Design review of a nanobody against Bacillus subtilis disulfide bond formation protein D

An aspartate stands out on one helix of the target, Bacillus subtilis disulfide bond formation protein D, placing a negative charge beside a valine and an isoleucine. The binding site runs along this helix and onto neighboring loops, one of which offers a phenylalanine and an alanine. The binder is a nanobody. All structures here are computed, and each change in binding is a model's estimate for that variant rather than a measurement.

Target sequence: NDAVSGQPSIKGQPVLGKDDAPVTVVEFGDYKCPSCKVFNSDIFPKIQKDFIDKGDVKFSFVNVMFHGKGSRLAALASEEVWKEDPDSFWDFHEKLFEKQPDTEQEWVTPGLLGDLAKSTTKIKPETLKENLDKETFASQVEKDSDLNQKMNIQATPTIYVNDKVIKNFADYDEIKETIEKELKGK

Starting nanobody: QVQLQESGGGLVQAGGSLRLSCTTSGFTLSNYIVSWFRQAPGEEREFVGRILTSGSTTRYADSVKGRFTISRDNAKNTFYLQMNSLKTEDTAVYYCAALDALDSPYYWGQGTQVTVSS

Predicted starting complex, target first:
Amino acid sequence: NDAVSGQPSIKGQPVLGKDDAPVTVVEFGDYKCPSCKVFNSDIFPKIQKDFIDKGDVKFSFVNVMFHGKGSRLAALASEEVWKEDPDSFWDFHEKLFEKQPDTEQEWVTPGLLGDLAKSTTKIKPETLKENLDKETFASQVEKDSDLNQKMNIQATPTIYVNDKVIKNFADYDEIKETIEKELKGK
Amino acid sequence: QVQLQESGGGLVQAGGSLRLSCTTSGFTLSNYIVSWFRQAPGEEREFVGRILTSGSTTRYADSVKGRFTISRDNAKNTFYLQMNSLKTEDTAVYYCAALDALDSPYYWGQGTQVTVSS
């Protein structure tokens, strides 16, 4: 993983946690990536319980689109949810990863995204599907692509704790220790 | 190149136990996530359980929680699925699969048949 060290900007990105949290954790992730699904189900809840809920960490997600049209559709939907119903974003985000099947096949459709928006957000399915068709939120997706290139993101998930890149996203002890060290240096 | 091979499948009566093994090669102990999946005839492949590289975090499908346990033996490069209190609906081909921390696609084993008779 040749990701560039340095704190990625979270301007305009989804954020969970207190604005003044001293440590920022950023995930560069793809809704079609199996490892990102594992991070969301097995690791992220630990970060939330141990740090985000306590005000120590704010967490942000940046879209990576390594898996074609489906990755892009998911990214467009997530940007719409963040813009139009930010309070629902993290529920939408979690449930979208839960919809990822275990086999590689095309599963991200406007219909699925519309149904998910209906069950998790205030956004009407027809509004979401229309915006997907028109690519209304393309500029936000392109900002994510620009940041991915700037940080040389070559694999997902790539996890930053402030300016530090986590070597093994599945090693919660590494993530926890890195966050704790950054908290001490604040 | 990562390779995975399942073994230990077979025929077992309902209520019984069976232990599956997943022997790995071409991969070192530190960076892989190992998952077990299963596929019954005519069904989609479904998640059974997972163990993260640290060994401290496991996750199980609701349908097997409390009956199945995943463990690892680092000295043997082997992961296990201990299946207790087996039911006929546990009949399936069982697959182990691995995710590299830096690699998105699963590496899949060939599968081993488990048949639970009533």

Numbering is sequential along each chain, with no antibody scheme applied. In the starting model, the binder's CDR2 faces the helix: its Arg50 and Arg59 meet target Asp42, its Leu52 rests on target Ile43, and its Thr57 lies against target Lys46. Binder Ile33 and Ala101 cover target Phe169, while binder Asn31 and Thr53 hydrogen bond to target Asn168. In CDR3, binder Leu99 and Tyr106 sit against target Pro34.

The first step is N31H in CDR1, and the modelled interaction is essentially unchanged. Binder Asn31 hydrogen bonds to target Asn168, whereas histidine only grazes that residue and target Lys167. Binder Thr53 also loses its bond to Asn168 and settles against target Ala170 and Asp171, and binder Leu52 picks up contact with target Asp42. The new packing may offset the lost bonds. The starting design remains the running best.

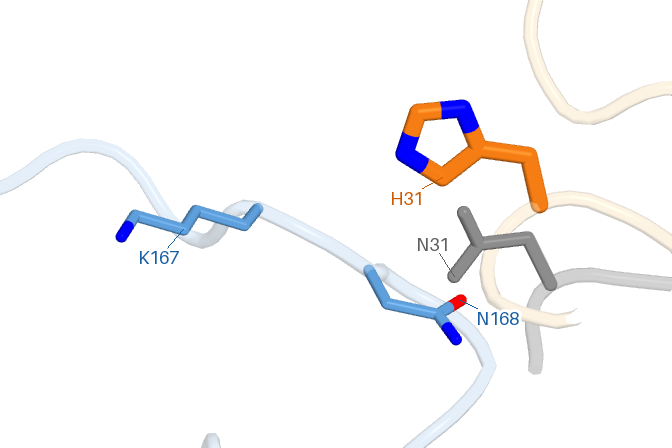
N31H near target Lys167 and Asn168, with the old side chain in gray, the new one in orange and target residues in blue. Here and below, any dashes link polar atoms that lie close in one sampled model; the text follows the consensus of the predictions, so the two can differ.

S104M, in CDR3, scores level with the running best. Binder Ser104 brushes target Pro34 and Ser35, and the longer methionine manages only a light touch on Pro34. Nearby, the backbone of binder Leu102 gains a hydrogen bond to target Ser35, and binder Asp103 meets target Cys33. The methionine seems to find little surface to bury, and the mutation is not kept.

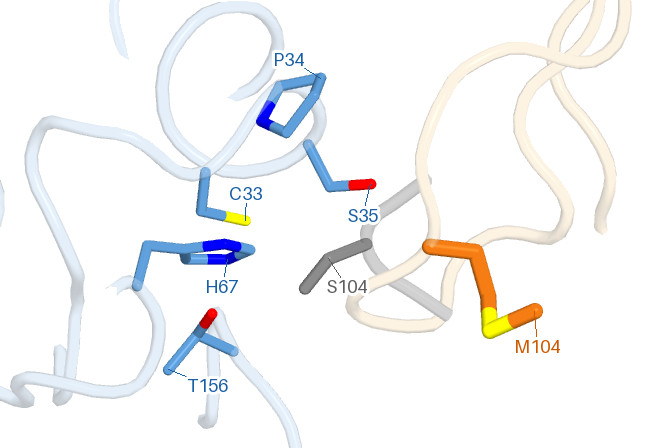
S104M with target Cys33, Pro34, Ser35, His67 and Thr156.

With N31G, the calculation again shows no real preference. Glycine gives up the hydrogen bond to target Asn168 and keeps no consistent contact of its own. Binder Arg59 gains a hydrogen bond to target Ser41, while binder Thr57 leaves target Lys46. Binder Asp103 comes against target Cys33 but also nears the like charge of target Asp30. Since both histidine and glycine are tolerated, the bond from binder Asn31 appears dispensable. The running best stays as it is.

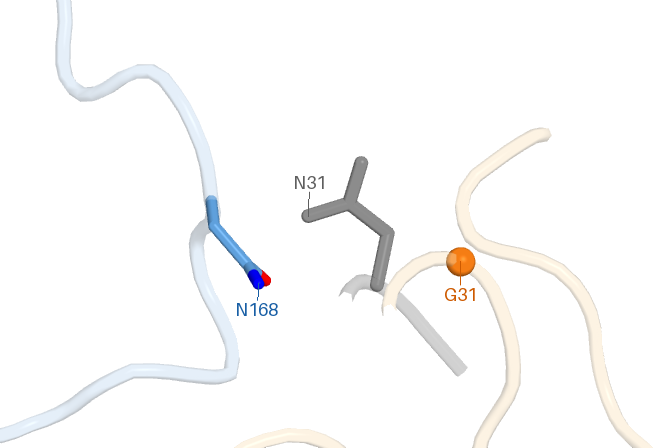
N31G beside target Asn168.

The next step, L52Y in CDR2, is heavily disfavored by the calculation. Binder Leu52 makes a hydrophobic contact with target Ile43, but the tyrosine variant cannot be placed on the target with any certainty, so there are no new contacts to compare. A plausible reading is that the larger ring and its hydroxyl do not fit a space suited to leucine. Leucine is retained.

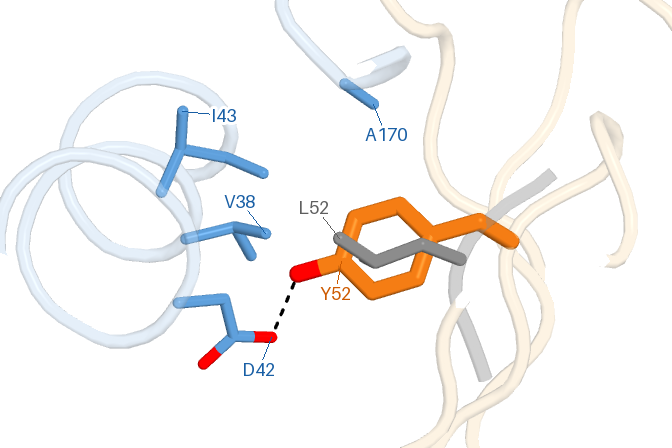
L52Y among target Val38, Asp42, Ile43 and Ala170.

D103L in CDR3 makes the modelled interaction weaker. Binder Asp103 only skims target Ser35, whereas leucine lies against target Phe66, Ala155 and Thr156 and forms a backbone hydrogen bond to target His67. Across the interface, binder Thr57 loses target Lys46. The contacts do not readily explain the decline, which is a reminder that a residue can touch more of the target without improving the complex. The mutation is dropped.

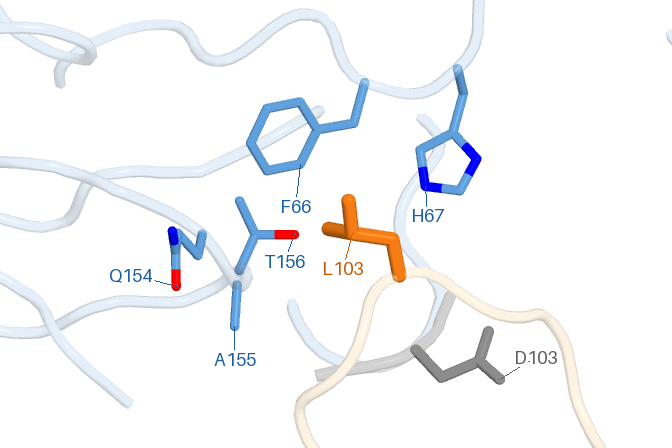
D103L, with the old binder laid onto the new pose, near target Phe66, His67, Gln154, Ala155 and Thr156.

D100S, in the same loop, leaves predicted binding about where it was. Binder Asp100 lightly touches target Ser35 and Phe169. With serine there, the backbones of binder residues 100 and 102 hydrogen bond to target Ser35, binder Asp103 meets target Cys33, and binder Ser54 meets target Asp171. These additions bring no evident benefit, and aspartate stays.

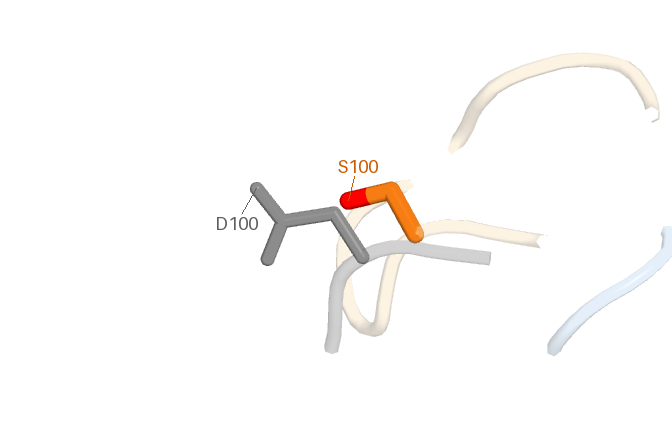
D100S, with no target residue close enough to be drawn.

A101V follows, and the modelled interaction gets stronger. This CDR3 position rests on target Phe169 both before and after, so its partner is the same. Valine adds two methyl groups, which probably cover the aromatic ring more fully, and its branched shape may also steady the loop. The variant becomes the running best.

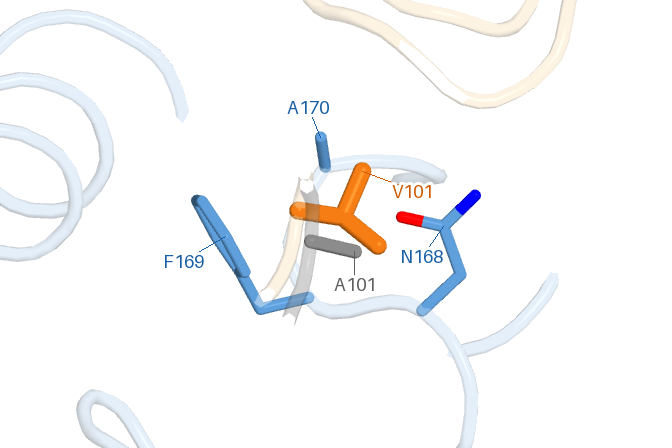
A101V with target Asn168, Phe169 and Ala170.

P105R, also in CDR3, scores slightly above that design. Binder Pro105 grazes target Glu104, but the arginine holds no lasting contact with the target, so a salt bridge cannot be credited. Its neighbor, binder Ser104, now hydrogen bonds to both the backbone and the side chain of target Ser35, while binder Asp103 gives up a contact with target Ala155. Removing the rigid proline may let the loop turn its serine toward the helix. The mutation is carried forward with A101V.

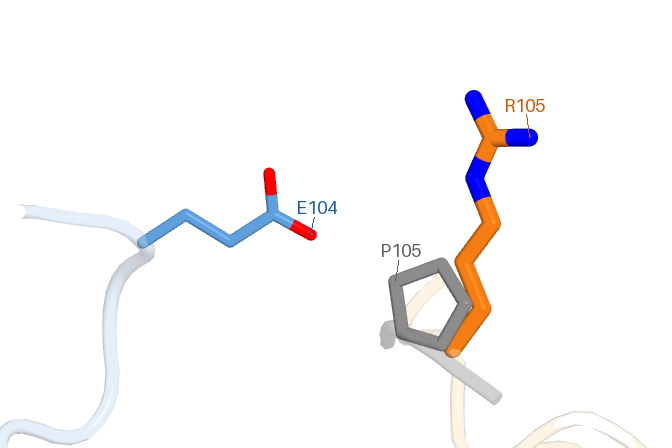
P105R near target Glu104.

In CDR2, R50F scores far below the running best. Binder Arg50 lays its side chain along target Val38, hydrogen bonds to target Ser41 and forms a salt bridge with target Asp42. The phenylalanine variant yields no reliable arrangement of the complex. An aromatic ring could in principle cover a valine, but it offers neither the charge nor the hydrogen bond donors, which likely accounts for the loss. Arginine stays.

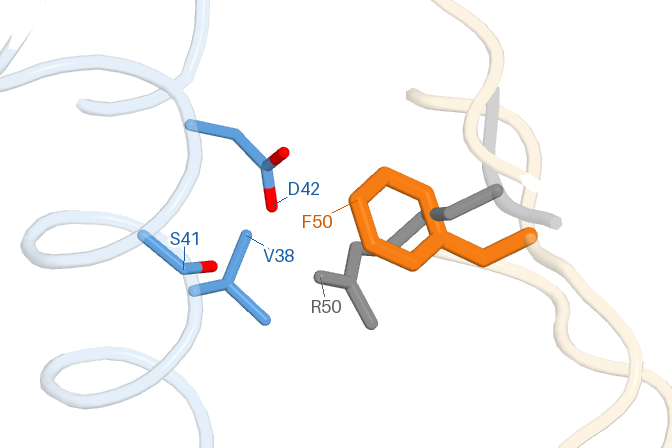
R50F with target Val38, Ser41 and Asp42.

The calculation favors the next mutation, L102A in CDR3. Binder Leu102 lies against target Ala155 in the starting design but only brushes it in the running best, and alanine keeps the same faint touch. The contacts leave the gain unexplained. One possibility is that a large, poorly buried leucine hinders the loop from settling beside binder Val101. L102A joins A101V and P105R in the running best.

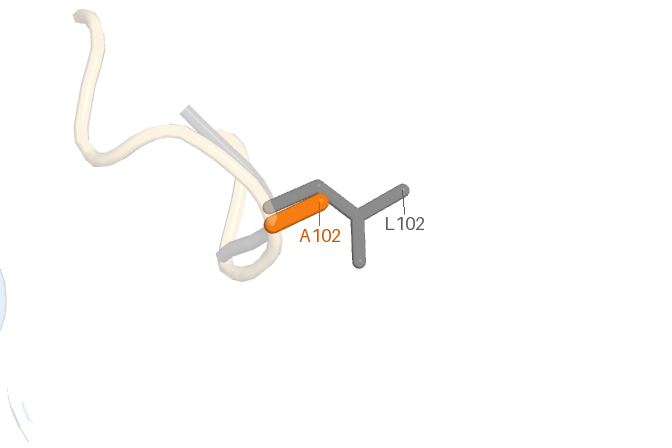
L102A, with no target residue near enough to appear.

R50N makes the modelled interaction much weaker. Asparagine still hydrogen bonds to target Asp42, but the salt bridge is gone, along with the arginine's contacts to target Val38 and Ser41. Binder Leu52 shifts from target Ile43 and Ala170 to Asp42, and binder Ile33 comes off target Phe169. New hydrogen bonds from binder Thr57 to target Lys46 and from binder Arg59 to target Ser41 do not compensate. Together with R50F, this suggests that the position needs arginine's combination of reach and positive charge. The mutation is discarded.

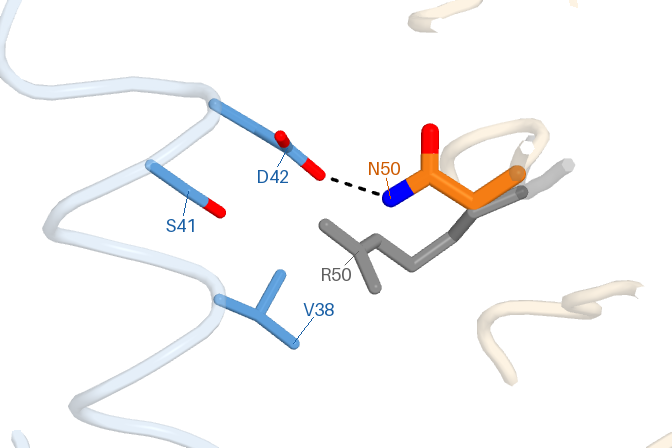
R50N beside target Val38, Ser41 and Asp42.

T53P, further along CDR2, is disfavored by the calculation. Binder Thr53 hydrogen bonds to target Asn168, and proline trades that bond for contact with target Ala170. Binder Ser54 gains a hydrogen bond to target Asp171, binder Leu52 meets target Asp42, and binder Arg45 reaches target Thr103. However, binder Arg59 loses the salt bridge to target Asp42 and the bond to the backbone of target Ser41 that it makes in the running best. The lost polar contacts probably outweigh the gains, and threonine is kept.

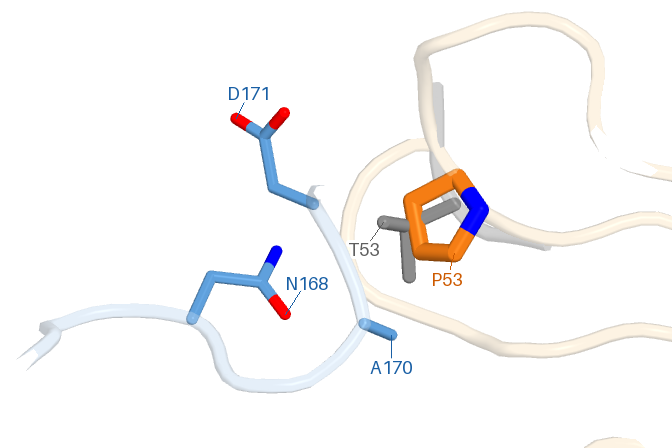
T53P with target Asn168, Ala170 and Asp171.

L52Y is then tried on the current running best and scores far below it. This time the contacts can be read. Leucine sits on target Ile43 and Ala170, whereas tyrosine keeps Ala170, leaves Ile43, and lies against target Val38 and Asp42, hydrogen bonding to the latter. Binder Arg45 gains target Thr103, but binder Arg50 loses its bond to target Ser41, binder Thr53 its bond to target Asn168, and binder Ile33 its contact with target Phe169. The ring appears to intrude on the surface that binder Arg50 uses and to unsettle its neighbors. Leucine again stays.

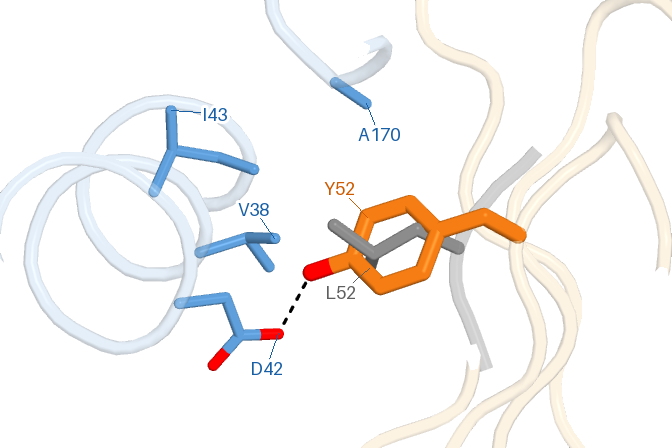
L52Y near target Val38, Asp42, Ile43 and Ala170.

V101A restores the starting residue in CDR3, and the modelled interaction gets slightly weaker. Alanine still touches target Phe169, but binder Ser104 loses its hydrogen bonds to target Ser35. Added contacts from binder Leu52 to target Asp42 and from binder Leu99 to target Ser35 do not make up the difference. The result agrees with the earlier A101V step and hints that valine helps position the loop as well as covering the ring. Valine is retained.

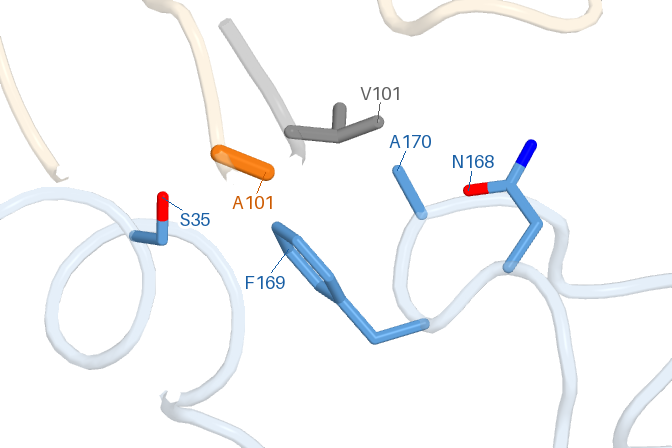
V101A with target Ser35, Asn168, Phe169 and Ala170.

T53Y in CDR2 scores below the running best. Tyrosine only skims target Asn168, where threonine makes a hydrogen bond, and binder Thr57 gains a contact with target Asp42. Its hydroxyl probably sits too far from the backbone to take over the threonine's role. Proline and tyrosine both lose this bond and both are disfavored, although N31H loses it without a net cost, so the compact shape of threonine may matter too. The mutation is not kept.

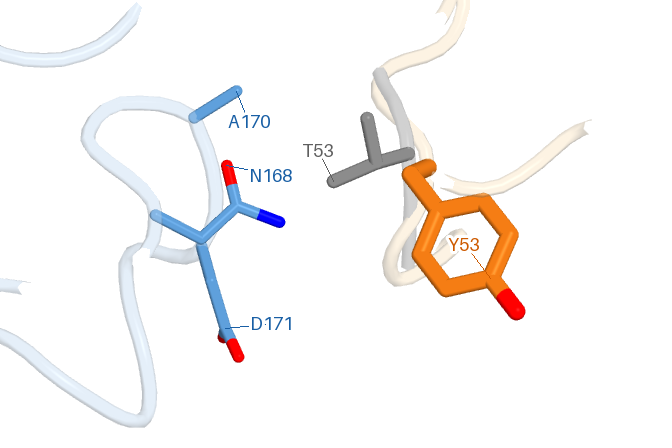
T53Y beside target Asn168, Ala170 and Asp171.

The best design overall carries A101V, L102A and P105R, all in CDR3. It scores far above the starting nanobody in the calculation, and its interface is predicted with confidence.

Final nanobody: QVQLQESGGGLVQAGGSLRLSCTTSGFTLSNYIVSWFRQAPGEEREFVGRILTSGSTTRYADSVKGRFTISRDNAKNTFYLQMNSLKTEDTAVYYCAALDVADSRYYWGQGTQVTVSS

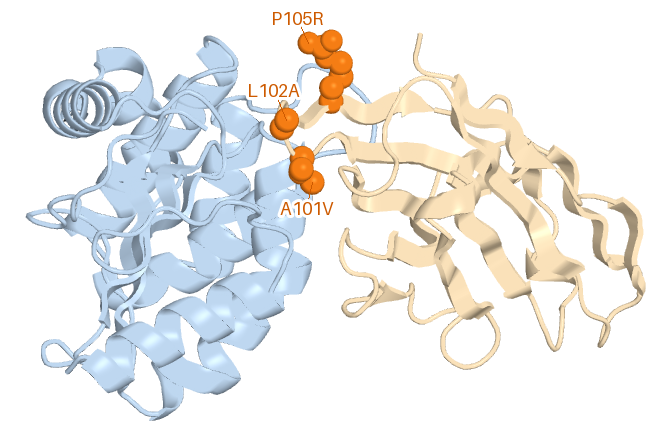
The whole final complex, with the target in pale blue, the binder in pale orange and the side chains that differ from the start as orange spheres.

For this target, the predictions favor a binder that meets the helix with positive charge and compact hydrophobic packing. Arginine at binder position 50 spans target Val38, Ser41 and Asp42, and binder Arg59 joins it at the same aspartate. Leucine at binder position 52 fits against target Ile43 and Ala170, and a small polar threonine at 53 reaches target Asn168. Binder Ile33 on target Phe169 and Ala170, binder Leu99 and Tyr106 on target Pro34, binder Thr57 on target Lys46 and the binder's framework Phe37 on target Asp102 complete the modelled interface, though none of these, nor Arg59, is tested by mutation.

In the binder's CDR3, the predictions favor valine at 101 against target Phe169, a small alanine at 102 and, slightly, arginine over proline at 105, with Ser104 placed to hydrogen bond to target Ser35. They are indifferent to the substitutions tried at binder positions 31, 100 and 104, all made before those bonds appear. They disfavor leucine at 103 and proline or tyrosine at 53, and they weigh most heavily against tyrosine at 52 and the uncharged replacements for Arg50.